# Designing a Nanobody Against Gemmatimonas TonB, One Mutant at a Time

The target is the energy transducer TonB from *Gemmatimonas* sp., and the binder is a nanobody; both are numbered sequentially along the chains shown.

Target sequence: MPDERPQMLNDDLPFRYPVAMYQRKVQGNVILRLFVDADGRVVPDSIRIAEPSGHAALDSAALAGASQLRFRPARLRGTPMAVVLRYPVHFRHPQGAPLPADSL

Starting nanobody: EVQLVESGGGLVQAGGSLRLSCVASGIISSDNLLAWYRQPPGNERDWVATILPRGTLYADSVKGRFTVSRDNAKNTLYLQMNSLEPEDTATYYCWDYDLEIWGQGTLVTVSS

Computed backbone of the complex, before any changes:
Amino acid sequence: MPDERPQMLNDDLPFRYPVAMYQRKVQGNVILRLFVDADGRVVPDSIRIAEPSGHAALDSAALAGASQLRFRPARLRGTPMAVVLRYPVHFRHPQGAPLPADSL
Amino acid sequence: EVQLVESGGGLVQAGGSLRLSCVASGIISSDNLLAWYRQPPGNERDWVATILPRGTLYADSVKGRFTVSRDNAKNTLYLQMNSLEPEDTATYYCWDYDLEIWGQGTLVTVSS
């Protein structure tokens, strides 16, 4: 097992809030399953939804942005290694009520 | 609980071939990502190969000599090792990235 977790490097998250969902103030969390290789790249064919949001549009938006994530890779005793990572994507509206997962 | 069990290791002369198997004792999704690692005597575990939904990845040291494959109907991951060299001597482990479990390992010894 790795002793250093992957660290996301993006300055801005690559997830676009779908306009119709934003206008309706529909919020949710999408948990992605990502394979992050030893170079810190997400392998596109490996992307899956581990836990859907309950809203297809939010789930699709999370999938569409996932391959643009960049990571400092996981390591085991200094050596980079590939890892499967569960990555939460939060869709939050400024006027929306907090979701239970937000308190974590 | 799912367990991974490797087999097929043994003693082989340099230039020879072996085929390793890794059988899951429970149900593993065909979408799970699997790999082979090896641990040479007195060293750390090194990555060997990973099987992805649309392709395979190999360490430079084994590329062209080793082939990983998967039989989802048998819940089995294979490693075909050809043109074996003494530096391939190691305990070989299979790894499930999704479940984060190791197999018990199977020893491969390549004599010169």

Every structure and binding outcome below is computed by a model, not measured at the bench.

## Leu52Phe + Leu57Met + Asp98Ser

The first mutant changes three positions in the starting design, the best design so far. In CDR2, Leu52 rests against the target's Phe35, while Leu57 has no steady target contact. In CDR3, Asp98 forms a salt bridge with the target's Arg33.

Predicted affinity falls sharply, and all three original residues stay. The model finds no pose it trusts, so there are no new contacts to read. Serine cannot replace aspartate's negative charge opposite Arg33, which may contribute, but the three mutations cannot be separated.

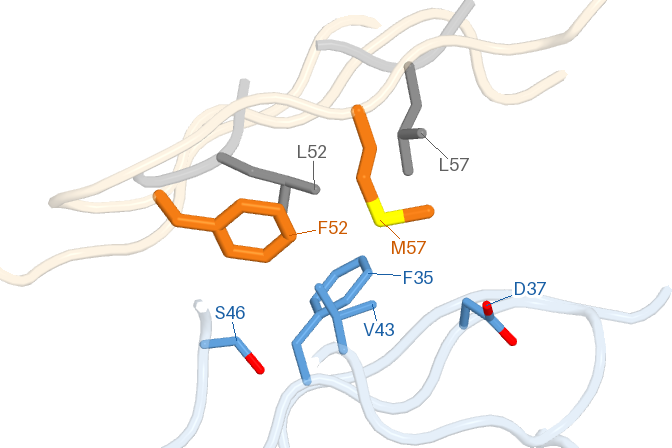
Close-up of Leu52Phe and Leu57Met, with the old side chains in gray, the new ones in orange and the target's Phe35, Asp37, Val43 and Ser46 in blue. Throughout, dashed lines are the polar contacts of just the one model drawn; the discussion ignores those that don't recur across predictions.

## Leu57Gly

This mutant changes Leu57 alone, stripping the CDR2 residue of its side chain. Leu57 makes no steady contact with the target.

The mutant underperforms the best design so far in silico, so Leu57 is kept. Gly57 makes no steady contact either. The differences appear elsewhere: the binder's Asp31 loses its salt bridge with the target's Arg33, and Glu44 no longer packs against Arg77. Glycine is more flexible than leucine, so an indirect effect through the loop is possible, though the contacts do not prove it.

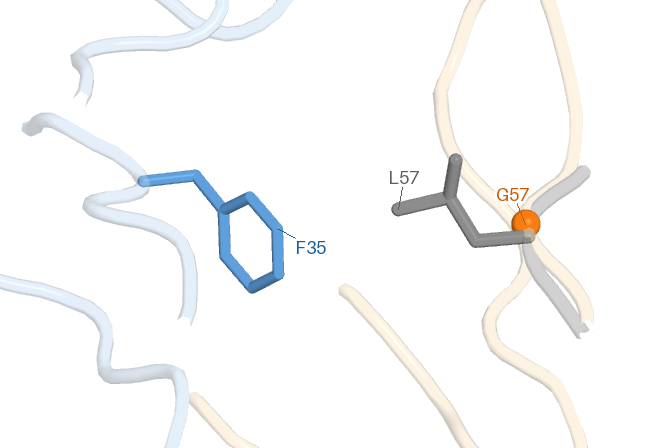
Close-up of Leu57Gly near the target's Phe35.

## Asp31Gly + Asp98Trp + Glu100Phe

Here two acidic residues and a neighbor are replaced together. Asp31, in CDR1, forms salt bridges with the target's Arg33 and Arg48, and its backbone hydrogen-bonds to Arg33. Asp98, in CDR3, also pairs with Arg33. Glu100, nearby in CDR3, only grazes Met1 and Val84.

The predicted affinity is far lower, and none of the mutations is carried forward. No reliable pose emerges. The mutant removes three negative charges from a binder that faces several target arginines, a plausible reason for the drop, but the trial cannot say which loss matters most.

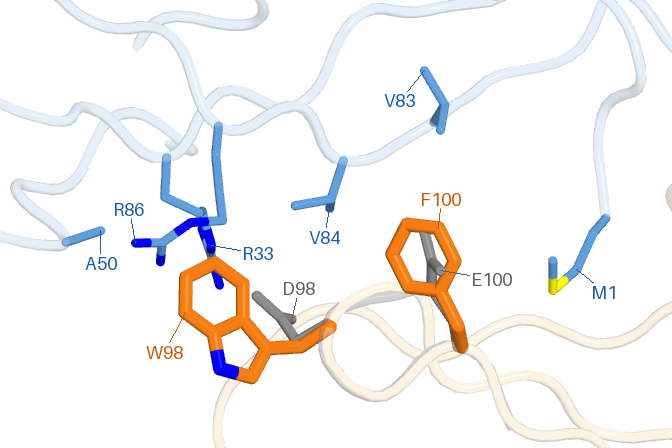
Close-up of Asp98Trp and Glu100Phe, laid onto the earlier design's pose, with the target's Met1, Arg33, Ala50, Val83, Val84 and Arg86.

## Arg54His

Arg54 sits in CDR2 and packs against the target's Asp45. The mutation swaps its long, charged side chain for histidine's smaller ring.

In silico, the mutant is about level with the best design so far, and Arg54 stays. His54 still packs on Asp45 and adds a hydrogen bond to it from its own backbone. Pro53 beside it now touches Asp45 too, while Asp31 loses its salt bridge with Arg33. The gains and the loss may roughly offset each other.

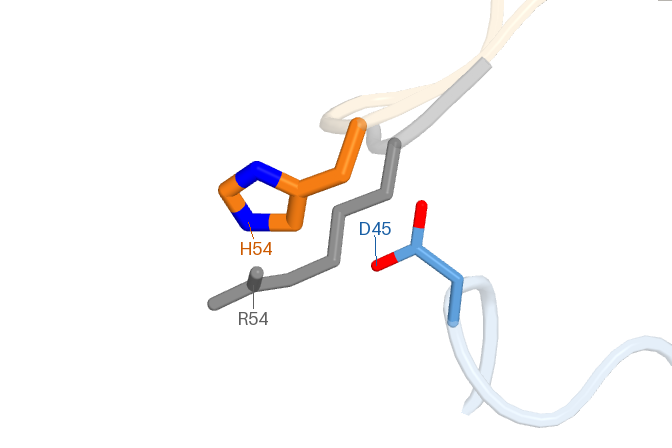
Close-up of Arg54His beside the target's Asp45.

## Asn32Tyr + Pro53Met + Asp98Gly

Two of these three positions are lightly engaged: Asn32, in CDR1, brushes the target's Arg33, and Pro53, in CDR2, lightly meets Asp45 and Arg48. The third, Asp98 in CDR3, holds its salt bridge with Arg33.

The mutant falls far behind the best design so far in predicted affinity, and all three mutations are dropped. The model offers no dependable pose. Glycine has no side chain to pair with Arg33, so the lost charge may play a part; the two bulkier replacements could also be responsible.

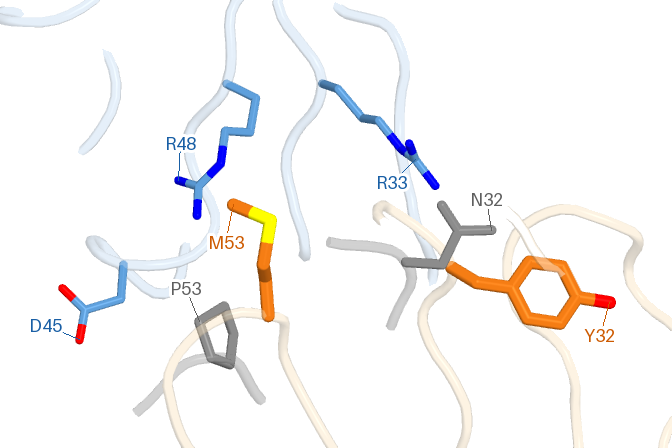
Close-up of Asn32Tyr and Pro53Met with the target's Arg33, Asp45 and Arg48.

## Leu33Ile

Leu33, in CDR1, packs against the target's Arg33 and Phe35. Isoleucine is equally greasy and about the same size, but branches closer to the backbone.

Predicted affinity rises, and Ile33 is carried forward into a new best design. Ile33 keeps both of leucine's contacts. Elsewhere, Leu52 gains packing on the target's Val43, while Asp31 loses its salt bridge with Arg33. The altered shape may suit the site slightly better, but the contacts alone do not fully explain the gain.

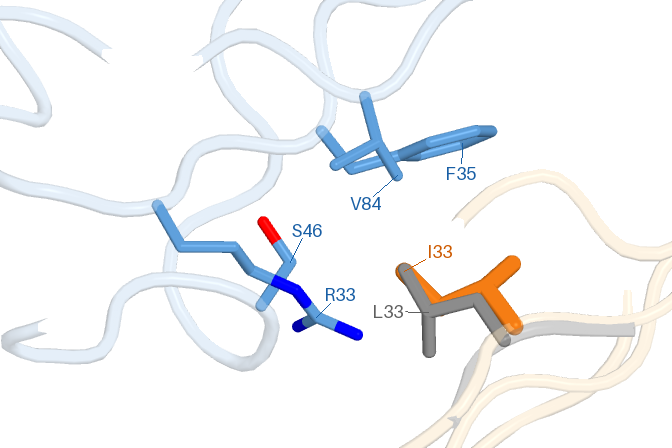
Close-up of Leu33Ile with the target's Arg33, Phe35, Ser46 and Val84.

## Asp98Asn

This mutant tests Asp98 on its own. The CDR3 residue forms a salt bridge with the target's Arg33 and also packs on Val84. Asparagine is nearly the same size but carries no charge.

The mutant underperforms in silico, so Asp98 remains. Asn98 only skims Arg33 and Val84. Ile33 also loses its packing on Arg33, although the binder's Trp102 gains contact with Met81. With size almost unchanged, the missing negative charge is the likeliest reason.

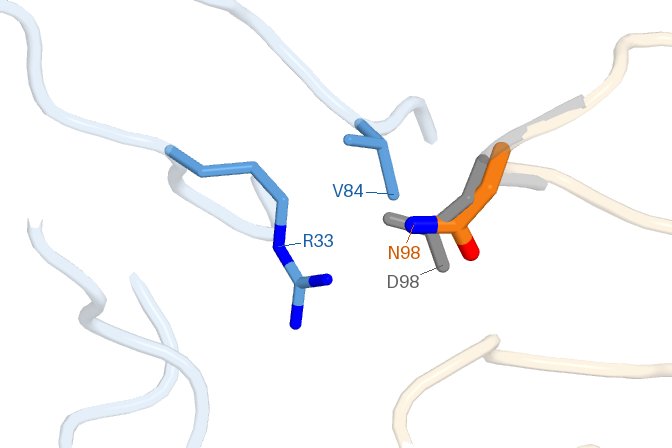
Close-up of Asp98Asn with the target's Arg33 and Val84.

## Trp95Tyr

Trp95, in CDR3, packs on the target's Met1. Tyrosine keeps an aromatic ring but is smaller and adds a hydroxyl group.

The mutant outperforms the best design so far in silico, and Tyr95 is carried forward alongside Ile33. Tyr95 touches both Met1 and Met81. Trp102 also reaches Met81, and Asp31 regains its salt bridge with Arg33. In exchange, Asp31 stops packing on Arg48, Glu44 loses its salt bridge with Arg77, and Leu52 leaves Val43. The smaller ring may fit better between the two methionines.

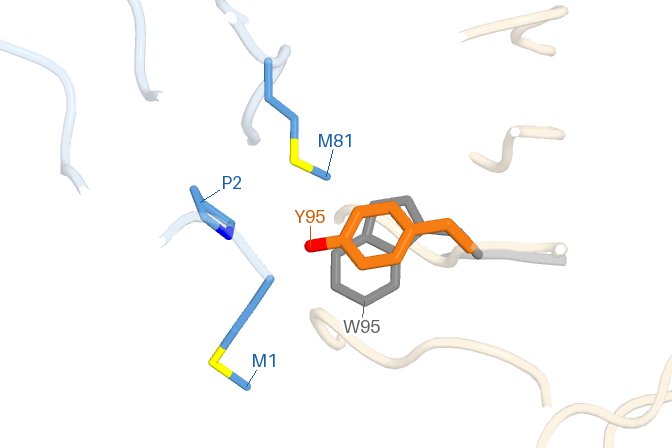
Close-up of Trp95Tyr with the target's Met1, Pro2 and Met81.

## Tyr97Val

Tyr97 sits in CDR3 and packs against the target's Phe35, Ala82 and Val84. Valine is also nonpolar, but much smaller and not aromatic.

Predicted affinity drops a long way, and Tyr97 stays. The model no longer settles on a credible pose. Valine probably leaves too much of this greasy patch uncovered, which suggests that being hydrophobic is not enough here.

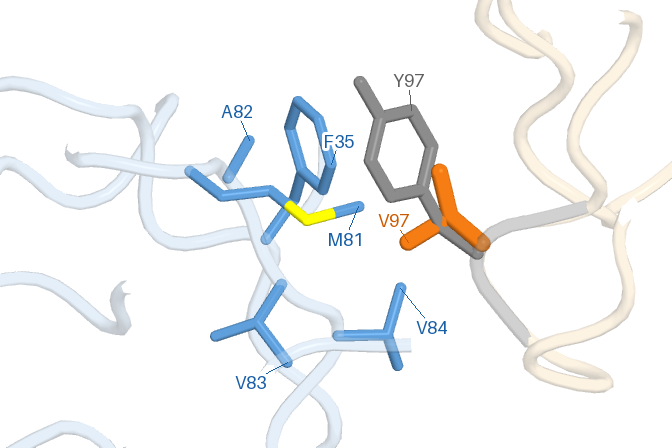
Close-up of Tyr97Val, laid onto the earlier design's pose, with the target's Phe35, Met81, Ala82, Val83 and Val84.

## Ile33Ser

This mutation returns to CDR1, where Ile33 packs on the target's Arg33 and Phe35. Serine is small and polar.

Predicted affinity is far lower, and Ile33 is retained. Ser33 makes only slight contact with Arg33 and Val84. Asp31 loses its salt bridges with both Arg33 and Arg48, and Leu52's new packing on Phe35 does not make up the difference. The likely cause is the loss of a greasy side chain against Phe35.

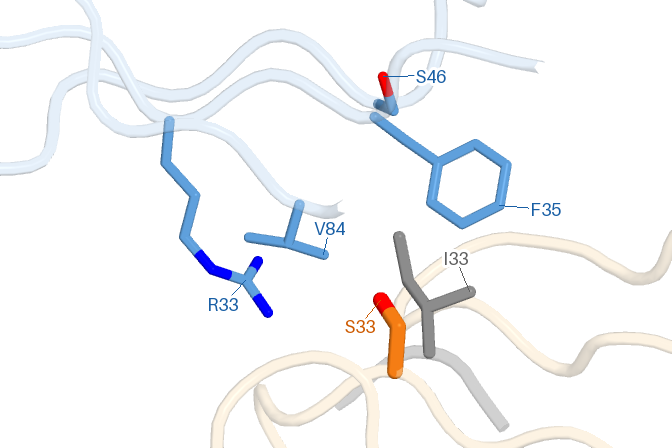
Close-up of Ile33Ser with the target's Arg33, Phe35, Ser46 and Val84.

## Tyr95Asp

Tyr95 packs on the target's Met1 and Met81. Aspartate replaces its ring with a short, negatively charged side chain.

The mutant does far worse in silico than the best design so far, so Tyr95 is kept. No trustworthy pose remains. A small charged group is a poor partner for two greasy methionines, which probably accounts for the fall.

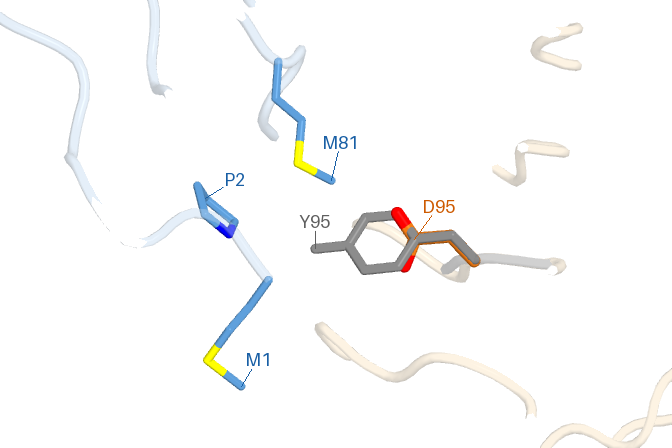
Close-up of Tyr95Asp, laid onto the earlier design's pose, with the target's Met1, Pro2 and Met81.

## Tyr97Arg

At Tyr97, which covers the target's Phe35, Ala82 and Val84, this mutation installs a long side chain with a positive charge.

The result is a large fall in predicted affinity, and Tyr97 stays. The model cannot place the mutant with confidence. Arginine has length, but its charge is likely costly to bury against a nonpolar patch.

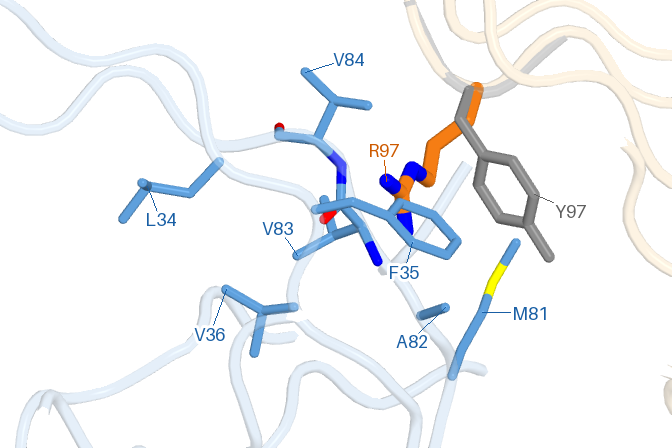
Close-up of Tyr97Arg, laid onto the earlier design's pose, with the target's Leu34, Phe35, Val36, Met81, Ala82, Val83 and Val84.

## Arg54Thr

In the best design so far, Arg54 makes only light contact with the target's Asp45. Threonine is shorter and uncharged.

Predicted affinity barely changes, and Arg54 is kept. Thr54 packs on Asp45 more firmly than arginine did. That local gain does not translate into a better prediction, perhaps because this position has little influence.

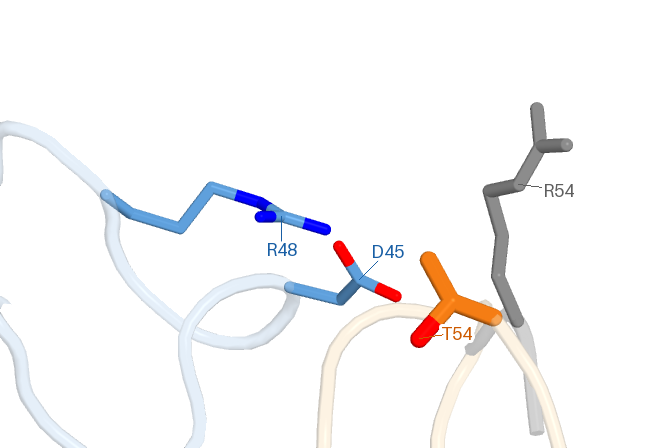
Close-up of Arg54Thr with the target's Asp45 and Arg48.

## Glu100Arg

Glu100, in CDR3, now packs on the target's Met1 and forms a salt bridge with Arg5. The mutation reverses its charge.

Predicted affinity is lower, and Glu100 stays. Arg100's side chain hydrogen-bonds to the backbone of Val84, but Tyr95 loses its packing on Met1. Gains appear elsewhere: Asp31 packs on Arg48, Glu44 pairs with Arg77, and Leu52 touches Val43. Placing a positive charge near Arg5 is a plausible drawback that these gains do not offset.

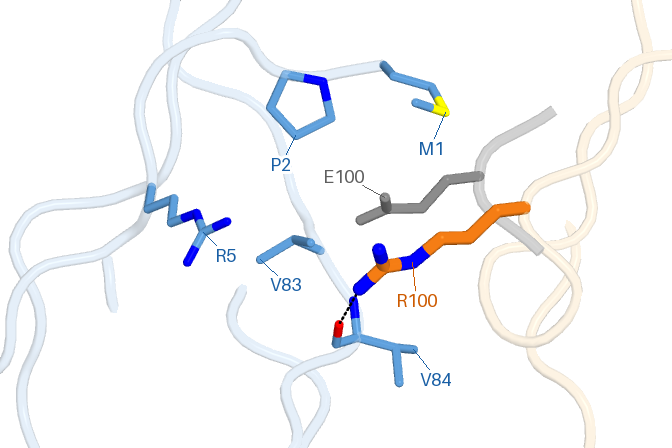
Close-up of Glu100Arg with the target's Met1, Pro2, Arg5, Val83 and Val84.

## Pro53Leu + Arg54Ser + Glu100Gly

This mutant combines two CDR2 mutations with one in CDR3. Pro53 has no steady target contact, Arg54 lightly touches Asp45, and Glu100 packs on Met1 and pairs with Arg5.

The trio outperforms the best design so far in silico, and all three mutations are carried forward. Leu53 grazes Arg48, Ser54 packs on Asp45, and Gly100 keeps only a light touch on Met1. Elsewhere, Glu44 pairs with Arg77, Leu52 packs on Phe35, and Asp98 packs on Val84. These contacts may outweigh the lost Arg5 salt bridge, but no single mutation can claim the gain.

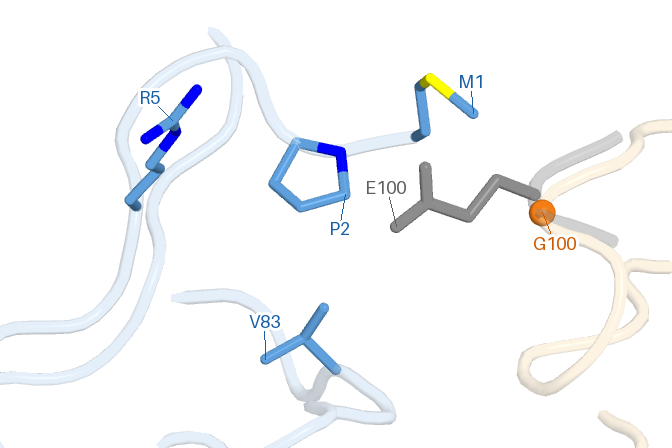
Close-up of Glu100Gly with the target's Met1, Pro2, Arg5 and Val83.

## Tyr95Asn + Tyr97Lys + Gly100Leu

All three mutations fall in CDR3. Tyr95 packs on Met1 and Met81, Tyr97 covers Phe35, Ala82 and Val84, and Gly100 lightly touches Met1.

Predicted affinity falls steeply, and none of the three is kept. Asn95 has no steady contact. Lys97's side chain hydrogen-bonds to the backbone of Ala82, and Leu100 packs on Met1, but Asp98 leaves Val84 and Trp102 leaves Met81. Losing two aromatic rings from a greasy surface is the likely problem, though their shares cannot be divided.

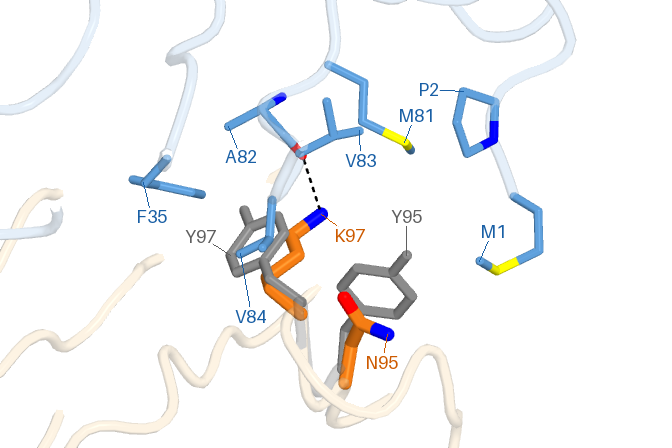
Close-up of Tyr95Asn and Tyr97Lys with the target's Met1, Pro2, Phe35, Met81, Ala82, Val83 and Val84.

## The overall best design

The best design overall is the one carrying Leu33Ile, Trp95Tyr, Pro53Leu, Arg54Ser and Glu100Gly. Its predicted affinity is far higher than the starting design's, and the model is confident in its interface.

Final nanobody: EVQLVESGGGLVQAGGSLRLSCVASGIISSDNILAWYRQPPGNERDWVATILLSGTLYADSVKGRFTVSRDNAKNTLYLQMNSLEPEDTATYYCYDYDLGIWGQGTLVTVSS

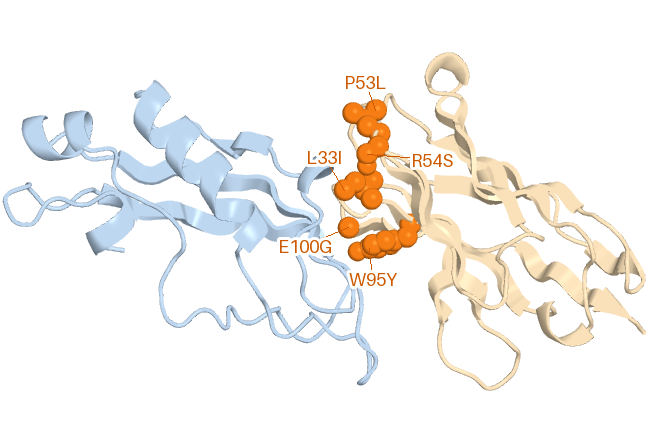
The whole final complex, with the target in pale blue, the binder in pale orange and the side chains that differ from the start as orange spheres.

## What this target wants from a binder

The predictions favor a greasy, partly aromatic center flanked by negative charges. Position 97 carries much of the interface and favors tyrosine over the target's Phe35, Ala82 and Val84: valine and arginine each fare far worse alone. Position 95 favors an aromatic side chain against Met1 and Met81, with tyrosine ahead of tryptophan and aspartate far behind. Position 33 needs a greasy residue against Phe35; isoleucine beats leucine, and serine does badly.

Around that center, acidic residues suit the target's arginines. Asp98 is the best supported, since even asparagine lowers the prediction. Asp31 and Glu44 make fitting contacts with Arg33, Arg48 and Arg77, but neither is tested alone, and their salt bridges come and go without tracking the ranking.

Position 54 tolerates histidine and threonine, so it offers little leverage by itself. Position 57 favors leucine over glycine despite lacking steady contact. At position 100, arginine is best avoided; glycine appears in a successful trio, but its own contribution is unknown. Above all, the predictions advise against putting small polar or charged side chains on the greasy center, or removing the negative charge that faces Arg33.